# Side-chain replacements in a minibinder against a flavin reductase-like protein

The target is a bacterial flavin reductase-like domain-containing protein.

Target sequence: MAIPSPLVVVTTYKDNGKANATMQSWLTFAGEDGFYCIFSSVNKHQHMYSSIQNTKHLVINFPDKDNFLKCTNTIKNNGYDMDEISLSGLTAEPATKVNAPRIKECFLNLECEYVWEKELIPGADHVVMCVKVVNVCMDEEHFDESKRGRYGETGYLYNIHSPRDPKTGKEEDTYVGIIQKYATYDQLN

Starting binder sequence: SRIEMTAKSFLAILGLQRRAKKAKTEEELEDAIRRYGEIAKKEGGNEDVFEKFRDRAIERARQ

The predicted pose of the binder on its target:
């Protein structure tokens, strides 16, 4: 098993007005004076990148277990002329504060503005990209820890990155996980 | 139903939930509610949403 990371769908408007939806898990969150996401590997040749360059806006959408399979349809439905949200069986709605779509079925939507990027390695096809969260839309039952909450069977999903075979470079099947237990540092048993 | 809030309000409410879960006294709970509640309201939070989560933090702490 490899290192886990949050599993999300990034949504944008393409320059033709159609939705782009890209599954992402190479990311982390940061904050000092604000709330930020750092994507550690965004391919400059993907519709996600060009759409963000065009609009400077995006939404980070968090699926739960019940909606995960529909979100995986965005891998296959990635054509320029496609509305990748609706073709995947998901419901797009406009974001409140940014010029990007959000996925209604996802329990948490982080509406973001582009801040900066840097090539991962000089001359590479991938960039490290920082975005700022400016608005949060959330399903009430997931926000309420006494109902669904954000952890467990109906909470955050994590990609468990597939290791590559050191000889062939081939990836194994990727696992998806949930957090079953959480506590303060001194009470994790 | 869906709730909307600023990023700063979201972080403040998460901070309140964490502090309330760890609070050992009513004074610690009330301090958390006051501190993070003021931040959430000041940062343009939804008053109805904040009051709901404040009330739930109080209820949970007293269980």
């Amino acid at each position: 098993m490899a290192i886990p990371s949050p599993l999300v769908v990034v949504t944008t408007y393409k320059d033709n007005g159609k939705a782009n939806a890209t599954m992402q898990s190479w990311l982390t969150f940061a904050g000092e004076d604000g709330f930020y996401c750092i994507f550690s590997s965004v391919n400059k040749h993907q519709h996600m990148y060009s759409s963000i360059q065009n609009t400077k806006h995006l939404v980070i959408n968090f699926p739960d277990k019940d909606n995960f399979l529909k979100c995986t349809n965005t891998i296959k439905n990635n054509g320029y002329d496609m509305d990748e949200i609706s073709l995947s069986g998901l419901t797009a709605e406009p974001a409140t504060k940014v010029n990007a779509p959000r996925i209604k079925e996802c329990f948490l939507n982080l509406e973001c503005e582009y801040v900066w990027e840097k090539e991962l390695i000089p001359g590479a096809d991938h960039v490290v990209m920082c975005v700022k969260v400016v608005n949060v839309c959330m399903d009430e039952e997931h926000f309420d820890e006494s109902k669904r909450g954000r952890y467990g069977e109906t909470g955050y999903l994590y990609n468990i990155h597939s290791p590559r075979d050191p000889k062939t470079g081939k990836e194994e099947d990727t696992y998806v996980g949930i957090i079953q237990k959480y506590a303060t540092y001194d009470q994790l048993n | 139903s869906r709730i909307e809030m600023t990023a700063k309000s979201f972080l403040a409410i998460l901070g309140l939930q964490r502090r309330a879960k760890k609070a050992k006294t009513e004074e610690e709970l009330e301090d958390a509610i006051r501190r993070y509640g003021e931040i959430a309201k000041k940062e343009g939070g939804n008053e109805d949403v904040f009051e709901k989560f404040r009330d739930r933090a109080i209820e949970r702490a007293r269980q």

Every structure and every change in binding described here comes from prediction, not measurement.

## The first helix and the flanking charges

Variant 1 changes lysine 8 to methionine in the binder's first helix and gives a predicted gain. Lys8 forms a salt bridge with target Asp33, whereas Met8 rests against target Gly34. The exposed backbone at a glycine may suit a flexible, nonpolar neighbour. Other contacts also shift: binder Leu14 reaches target Phe143, and binder Glu43 pairs with target Lys132. This variant becomes the running best.

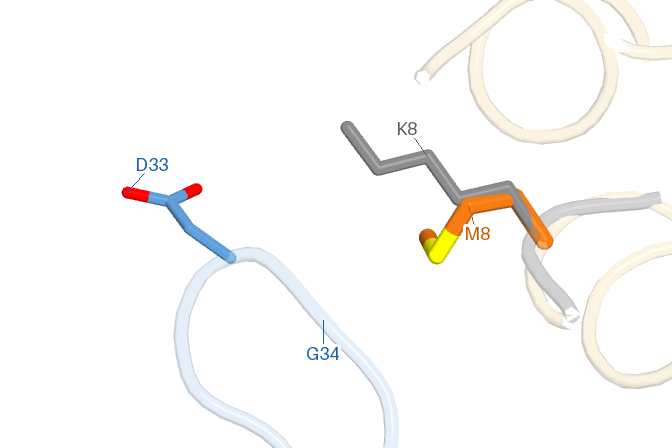
Lysine 8 to methionine, with the old side chain gray, the new one orange, and target Asp33 and Gly34 blue. Dashes in these pictures mark polar contacts in a single prediction; only those that persist from model to model count as bonds in the text.

Variant 2 combines alanine 7 to tryptophan, lysine 21 to serine and phenylalanine 53 to isoleucine, and ranks far lower than the running best. Binder Ala7 fits against target Phe35 and Val133, while the much larger tryptophan meets Phe35 and Val136. In the third helix, Ile53 keeps target Phe143 but loses Glu140. Position 21 has no lasting contact. Crowding at position 7 is a plausible cause, though not an isolated one.

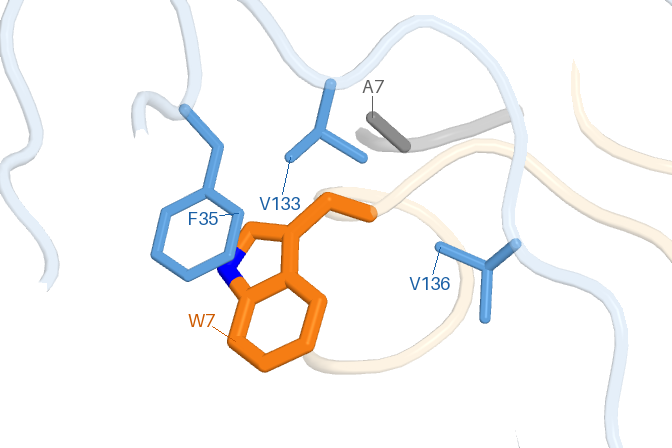
Alanine 7 to tryptophan, with target Phe35, Val133 and Val136.

Variant 3, glutamate 43 to arginine with arginine 60 to lysine, ranks about level and is not kept. In a binder loop, Arg43 puts a like charge beside target Lys132 in place of the salt bridge. Binder Lys60 preserves the pairing with target Asp144. The bridge to Lys132 therefore seems dispensable.

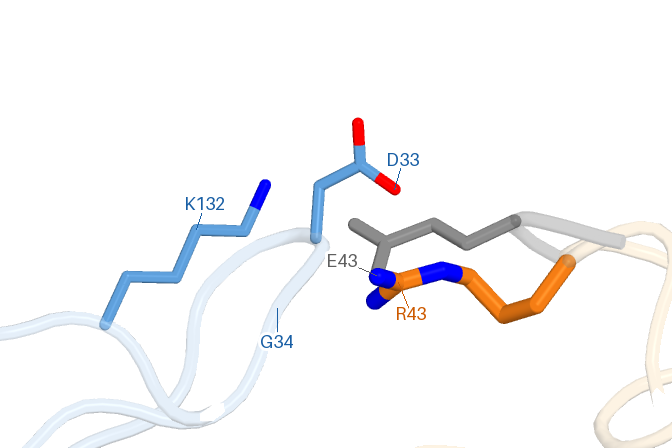
Glutamate 43 to arginine, with target Asp33, Gly34 and Lys132.

Variant 4 pairs leucine 11 to phenylalanine with glutamate 43 to arginine and comes out behind in the prediction. Binder Phe11 touches target Phe35 as leucine does, and Arg43 now pairs with target Asp33. However, binder Met8 leaves target Gly34, and binder Arg2 loses target Glu93 and Lys104. Since variant 3 tolerates Arg43, suspicion falls on the bulkier ring at position 11.

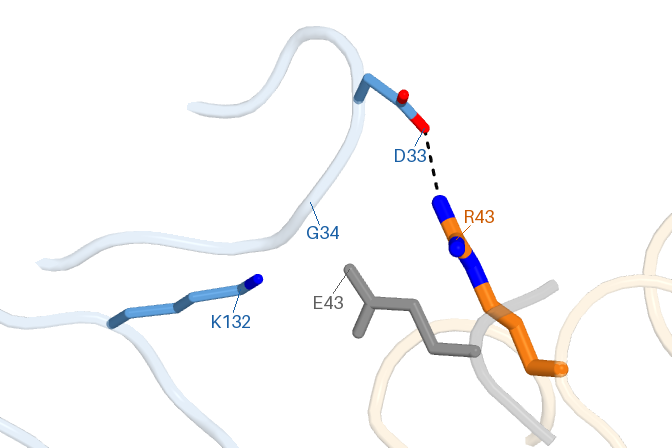
Glutamate 43 to arginine beside target Asp33, Gly34 and Lys132.

Variant 5 changes lysine 41 to arginine in the second helix, and the prediction hardly moves. Neither side chain holds a contact with the target, and the charge is conserved. Lys41 stays.

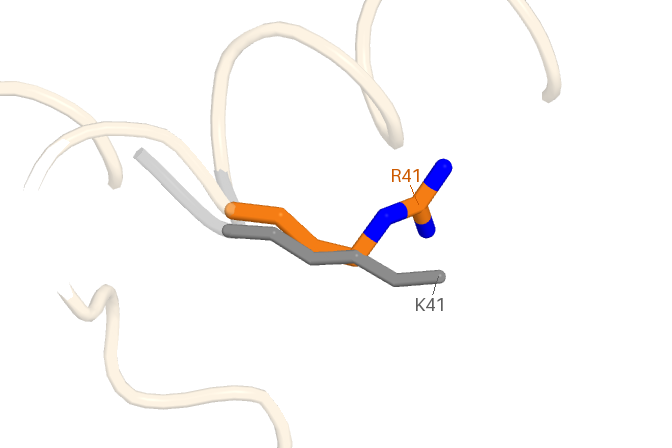
Lysine 41 to arginine, with no target residue near enough to draw.

## The strand's end and the hydrophobic patch

Variant 6, threonine 6 to arginine at the end of the binder's strand, ranks alongside the running best and is set aside. Thr6 only grazes the target. Arg6 and binder Ala7 hydrogen-bond to the backbone of target Val134, but the arginine lies near target Lys97. Repulsion there, or contacts lost by binder Met5 and Phe53, may cancel the benefit.

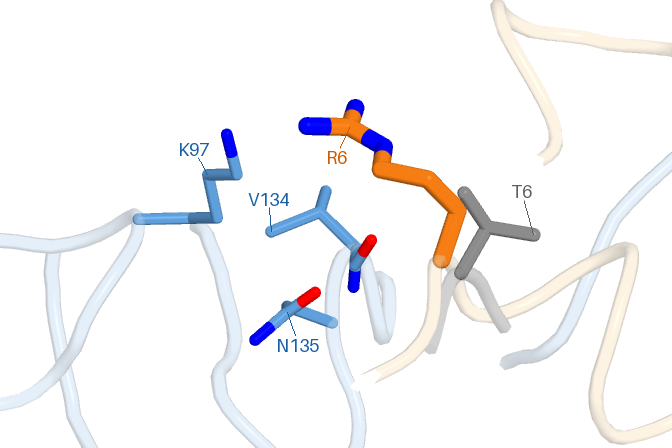
Threonine 6 to arginine, with target Lys97, Val134 and Asn135.

Variant 7 changes phenylalanine 10 to tyrosine in the first helix, with no clear predicted gain or loss. Phe10 lies among target Phe35, Leu108, Val136, Met138 and Phe143. Tyrosine loses Leu108 and Met138 but retains the rest, suggesting that its ring covers enough of this hydrophobic patch. Phe10 is retained.

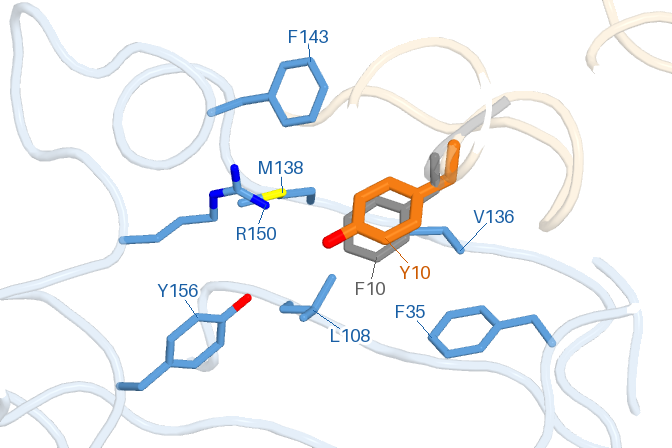
Phenylalanine 10 to tyrosine, with target residues including Phe35, Leu108, Val136, Met138 and Phe143.

Variant 8 brings phenylalanine 10 to histidine together with arginine 56 to methionine, for a predicted loss. Binder His10 hydrogen-bonds to target Arg150 but gives up Phe35, Leu108 and Met138. In the third helix, Met56 cannot keep the salt bridge to target Glu140. A smaller, polar ring probably suits the patch poorly, although either replacement could be responsible.

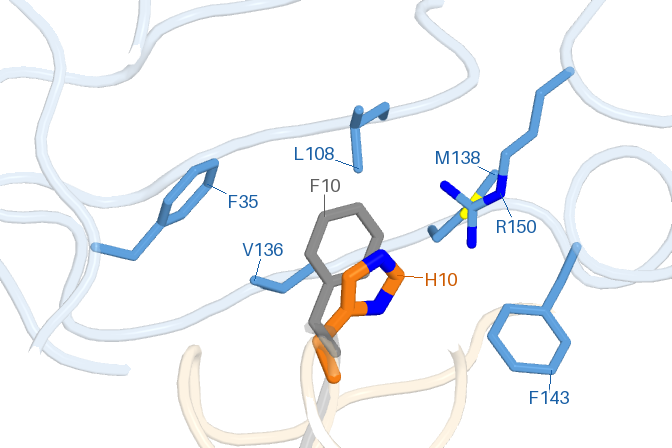
Phenylalanine 10 to histidine, with target Phe35, Leu108, Val136, Met138, Phe143 and Arg150.

Variant 9, serine 9 to threonine with glutamate 51 to alanine, ranks higher. These positions, in the first and third helices, make no persistent target contact before or after, and binder Met5 loses its packing against target Val136. The contacts do not explain the result. Both replacements enter the running best.

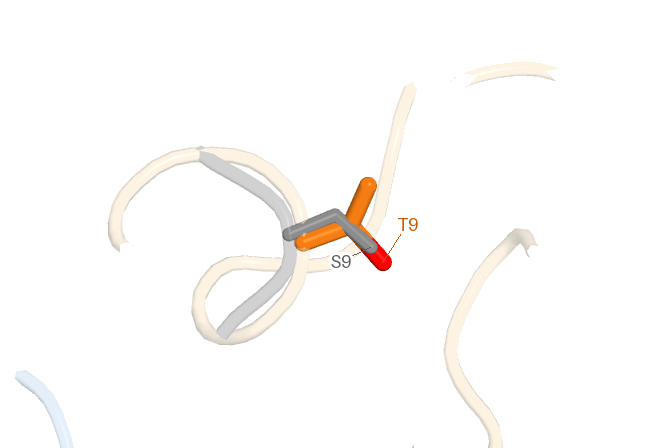
Serine 9 to threonine, with no target residue near enough to draw.

## The paired strands and neighbouring helices

Variant 10 changes arginine 2 to leucine and leucine 11 to phenylalanine, and the predicted loss is large. On the binder's strand, Arg2 forms a salt bridge with target Glu93, hydrogen-bonds to Asn109 and lies against Lys104 and Cys137. Leucine keeps only Cys137. Binder Phe11 still meets target Phe35, but binder Phe10 loses target Phe35 and Leu108. Both the missing polar contacts and the disturbed patch may contribute.

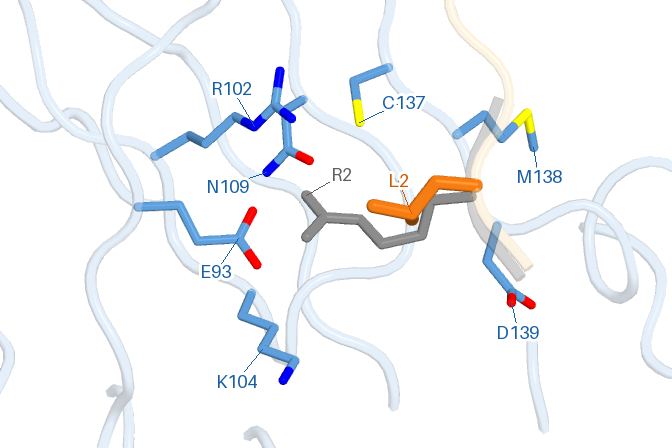
Arginine 2 to leucine, with target residues including Glu93, Lys104, Asn109 and Cys137.

Variant 11 repeats threonine 6 to arginine on the updated running best and comes out about even. The hydrogen bonds to target Val134 reappear, as does the like charge near target Lys97, consistent with the same trade-off. Thr6 stays.

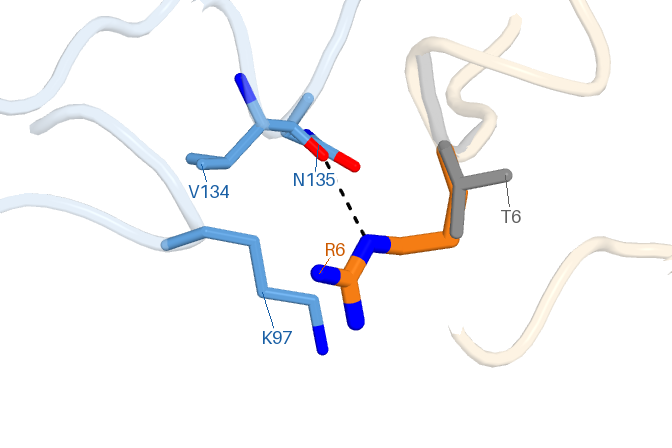
Threonine 6 to arginine beside target Lys97, Val134 and Asn135.

Variant 12, methionine 5 to tyrosine, ranks lower. The backbone hydrogen bond between the binder's strand and target Val136 survives, but the side chain moves from target Phe143 to Val136. A flexible methionine may fit this space more easily than a rigid ring.

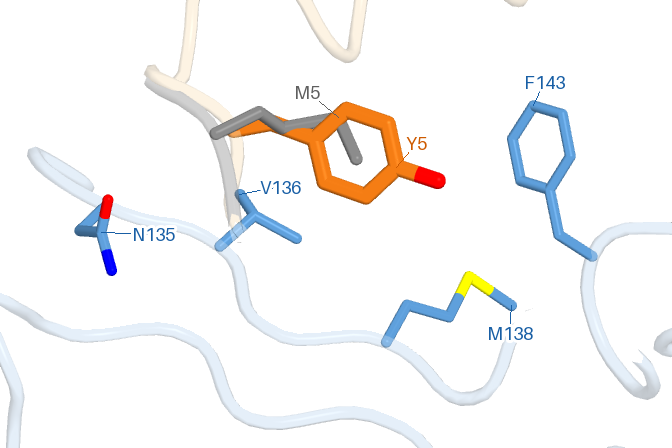
Methionine 5 to tyrosine, with target Asn135, Val136, Met138 and Phe143.

Variant 13 carries glutamate 4 to methionine, threonine 6 to asparagine and isoleucine 13 to glutamine, and falls behind in the prediction. Binder Glu4 pairs with target Arg102 and hydrogen-bonds to Thr96 and Asn135. Methionine loses these and keeps only the contact with target Cys137. Binder Asn6 remains marginal, and Gln13 merely brushes target Phe143, against which isoleucine sits closely. Polar and nonpolar contacts disappear together, so their costs cannot be separated.

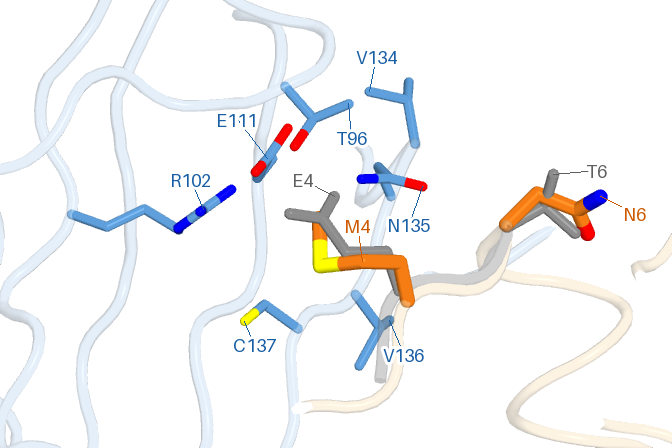
Glutamate 4 to methionine and threonine 6 to asparagine, with target residues including Thr96, Arg102, Asn135 and Cys137.

Variant 14 carries isoleucine 3 to valine, threonine 6 to arginine and arginine 35 to lysine, and comes out ahead in the prediction. Binder Val3 keeps the backbone hydrogen bond to target Met138, while its side chain meets Phe143 instead of Glu140, plausibly a better partner for a nonpolar group. Binder Arg6 and Ala7 bond to target Val134, and binder Lys35 has no lasting contact. Because Arg6 alone is neutral, the gain probably needs another replacement or the combination. All three pass into the running best.

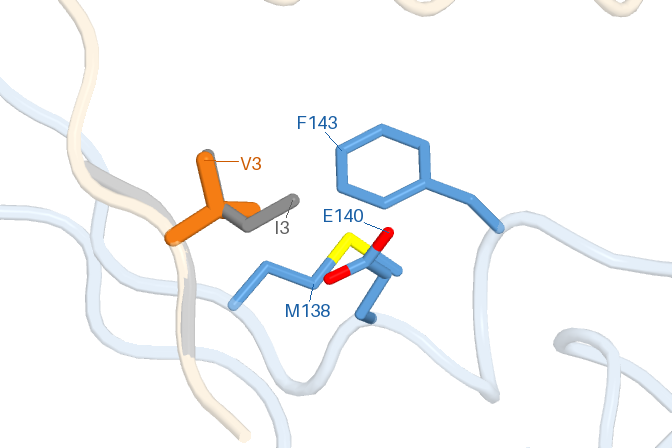
Isoleucine 3 to valine, with target Met138, Glu140 and Phe143.

Variant 15 changes arginine 6 to glutamate and gives a predicted loss. Although opposite in charge to target Lys97, Glu6 scarcely reaches it and loses the hydrogen bond to target Val134. Binder Phe10 also leaves target Met138, and binder Gln17 loses its bond to target Phe143. Arginine's side chain can donate a hydrogen bond to a backbone carbonyl and glutamate's cannot, which may matter more here than matching charges.

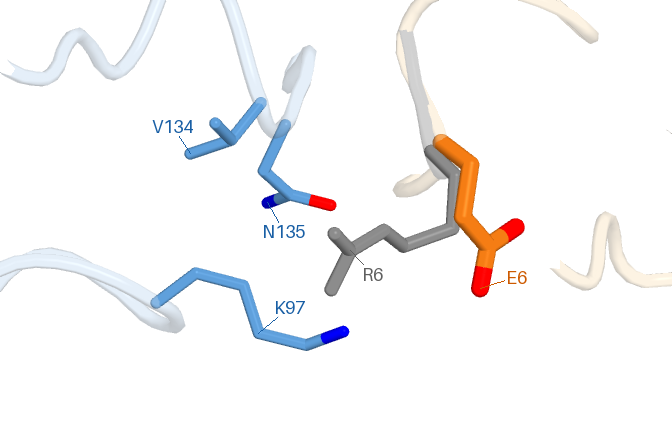
Arginine 6 to glutamate, with target Lys97, Val134 and Asn135.

Variant 16, with methionine 5 to proline, alanine 7 to serine and leucine 14 to phenylalanine, ranks far lower. Binder Pro5 retains a backbone bond to target Val136 but loses Phe143. Binder Ser7 bonds to the backbone of target Val133, while the bonds from positions 6 and 7 to target Val134 disappear. Binder Phe14 keeps target Phe143 and adds Arg150. Proline restricts the backbone and may distort the strand's end, but its effect is not isolated.

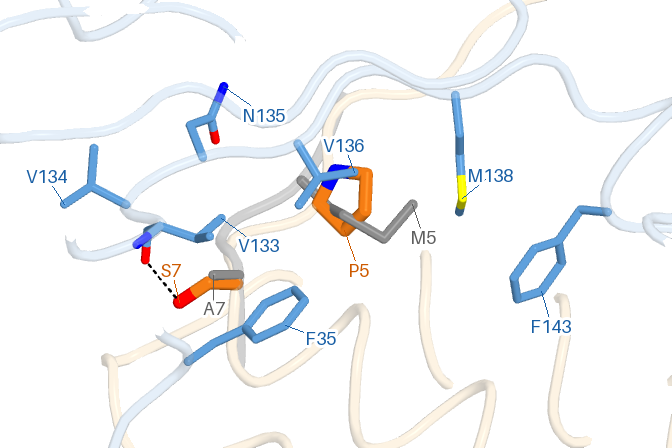
Alanine 7 to serine and methionine 5 to proline, with target residues including Phe35, Val133, Val134, Val136 and Phe143.

Variant 17 combines valine 3 to isoleucine, arginine 6 to threonine and methionine 8 to proline, and ranks lower. Binder Ile3 keeps valine's contacts, but Thr6 loses the bond to target Val134 and Pro8 loses target Gly34. Binder Lys42 also gives up a salt bridge with target Asp33. The reversions, the proline or both could account for the decline.

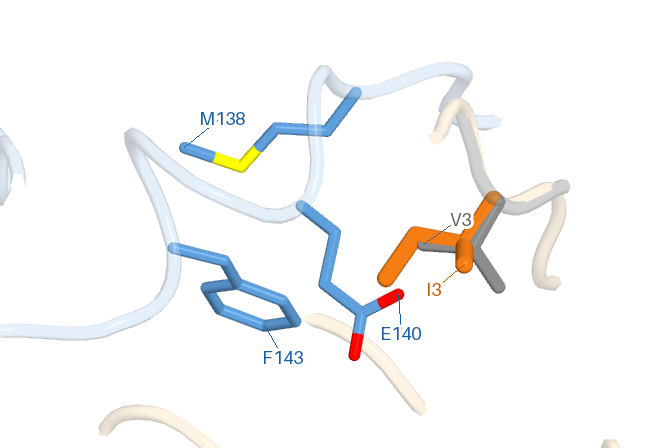
Valine 3 to isoleucine, with target Met138, Glu140 and Phe143.

Variant 18 combines valine 3 to isoleucine, arginine 6 to threonine and alanine 32 to valine, for a large predicted loss. Binder Ile3 touches target Glu140 as well as Phe143, Thr6 again lacks the bond to target Val134, and binder Arg2 trades its bridge with target Glu93 for backbone hydrogen bonds. Position 32, in the second helix, holds no target contact. The same reversions accompany a smaller loss in variant 17, so Val32 may disturb the binder's own fold, though the contacts do not establish this.

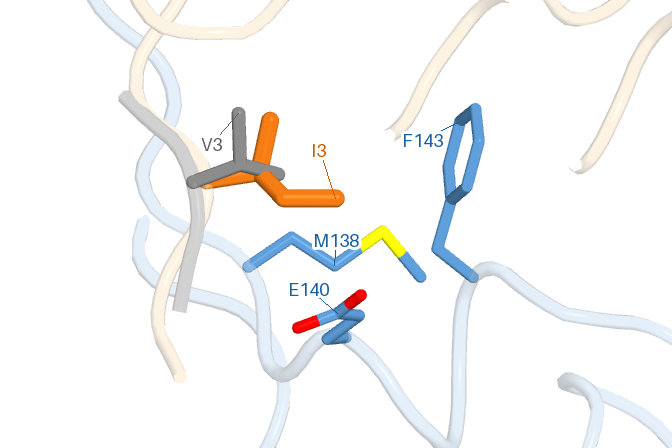
Valine 3 to isoleucine beside target Met138, Glu140 and Phe143.

## The whole interface

The overall best is variant 14, which ranks far higher than the starting design and has a confidently predicted interface. It carries the replacements Val3, Arg6, Met8, Thr9, Lys35 and Ala51.

Final binder sequence: SRVEMRAMTFLAILGLQRRAKKAKTEEELEDAIRKYGEIAKKEGGNEDVFAKFRDRAIERARQ

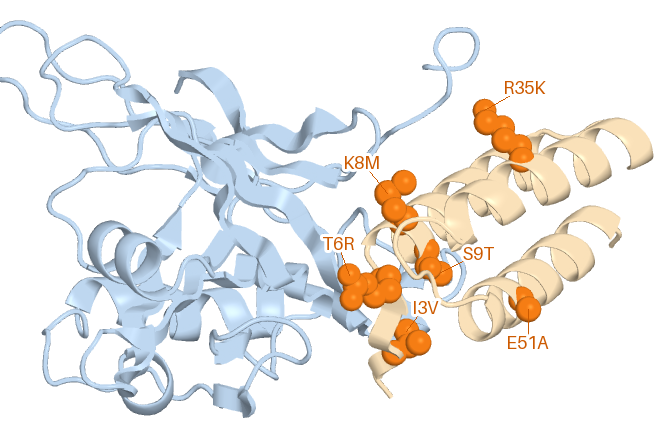
The final complex, with the target pale blue, the binder pale orange and the side chains that differ from the start as orange spheres.

The predictions favor a binder strand whose backbone pairs with target Val134, Val136 and Met138. Along it, they favor arginine at position 2 for target Glu93 and Asn109, and glutamate at position 4 for target Arg102, Thr96 and Asn135. Nonpolar valine at 3 and flexible methionine at 5 meet target Phe143. At position 6, arginine ranks above glutamate but, on its own, level with threonine.

In the first helix, they favor a small residue at 7, methionine over lysine at 8, and phenylalanine or tyrosine at 10. Aliphatic side chains at 11, 13 and 14 complete the cover over target Phe35 and Phe143, while positive charges on the third helix face target Glu140 and Asp144.

The predictions argue most directly against tyrosine at binder position 5 and glutamate at 6. With less certainty, because these replacements come in groups, they also disfavor removing the charges at 2, 4 or 56, adding bulk at 7, 11 or 32, placing histidine at 10 or glutamine at 13, and introducing proline at 5 or 8.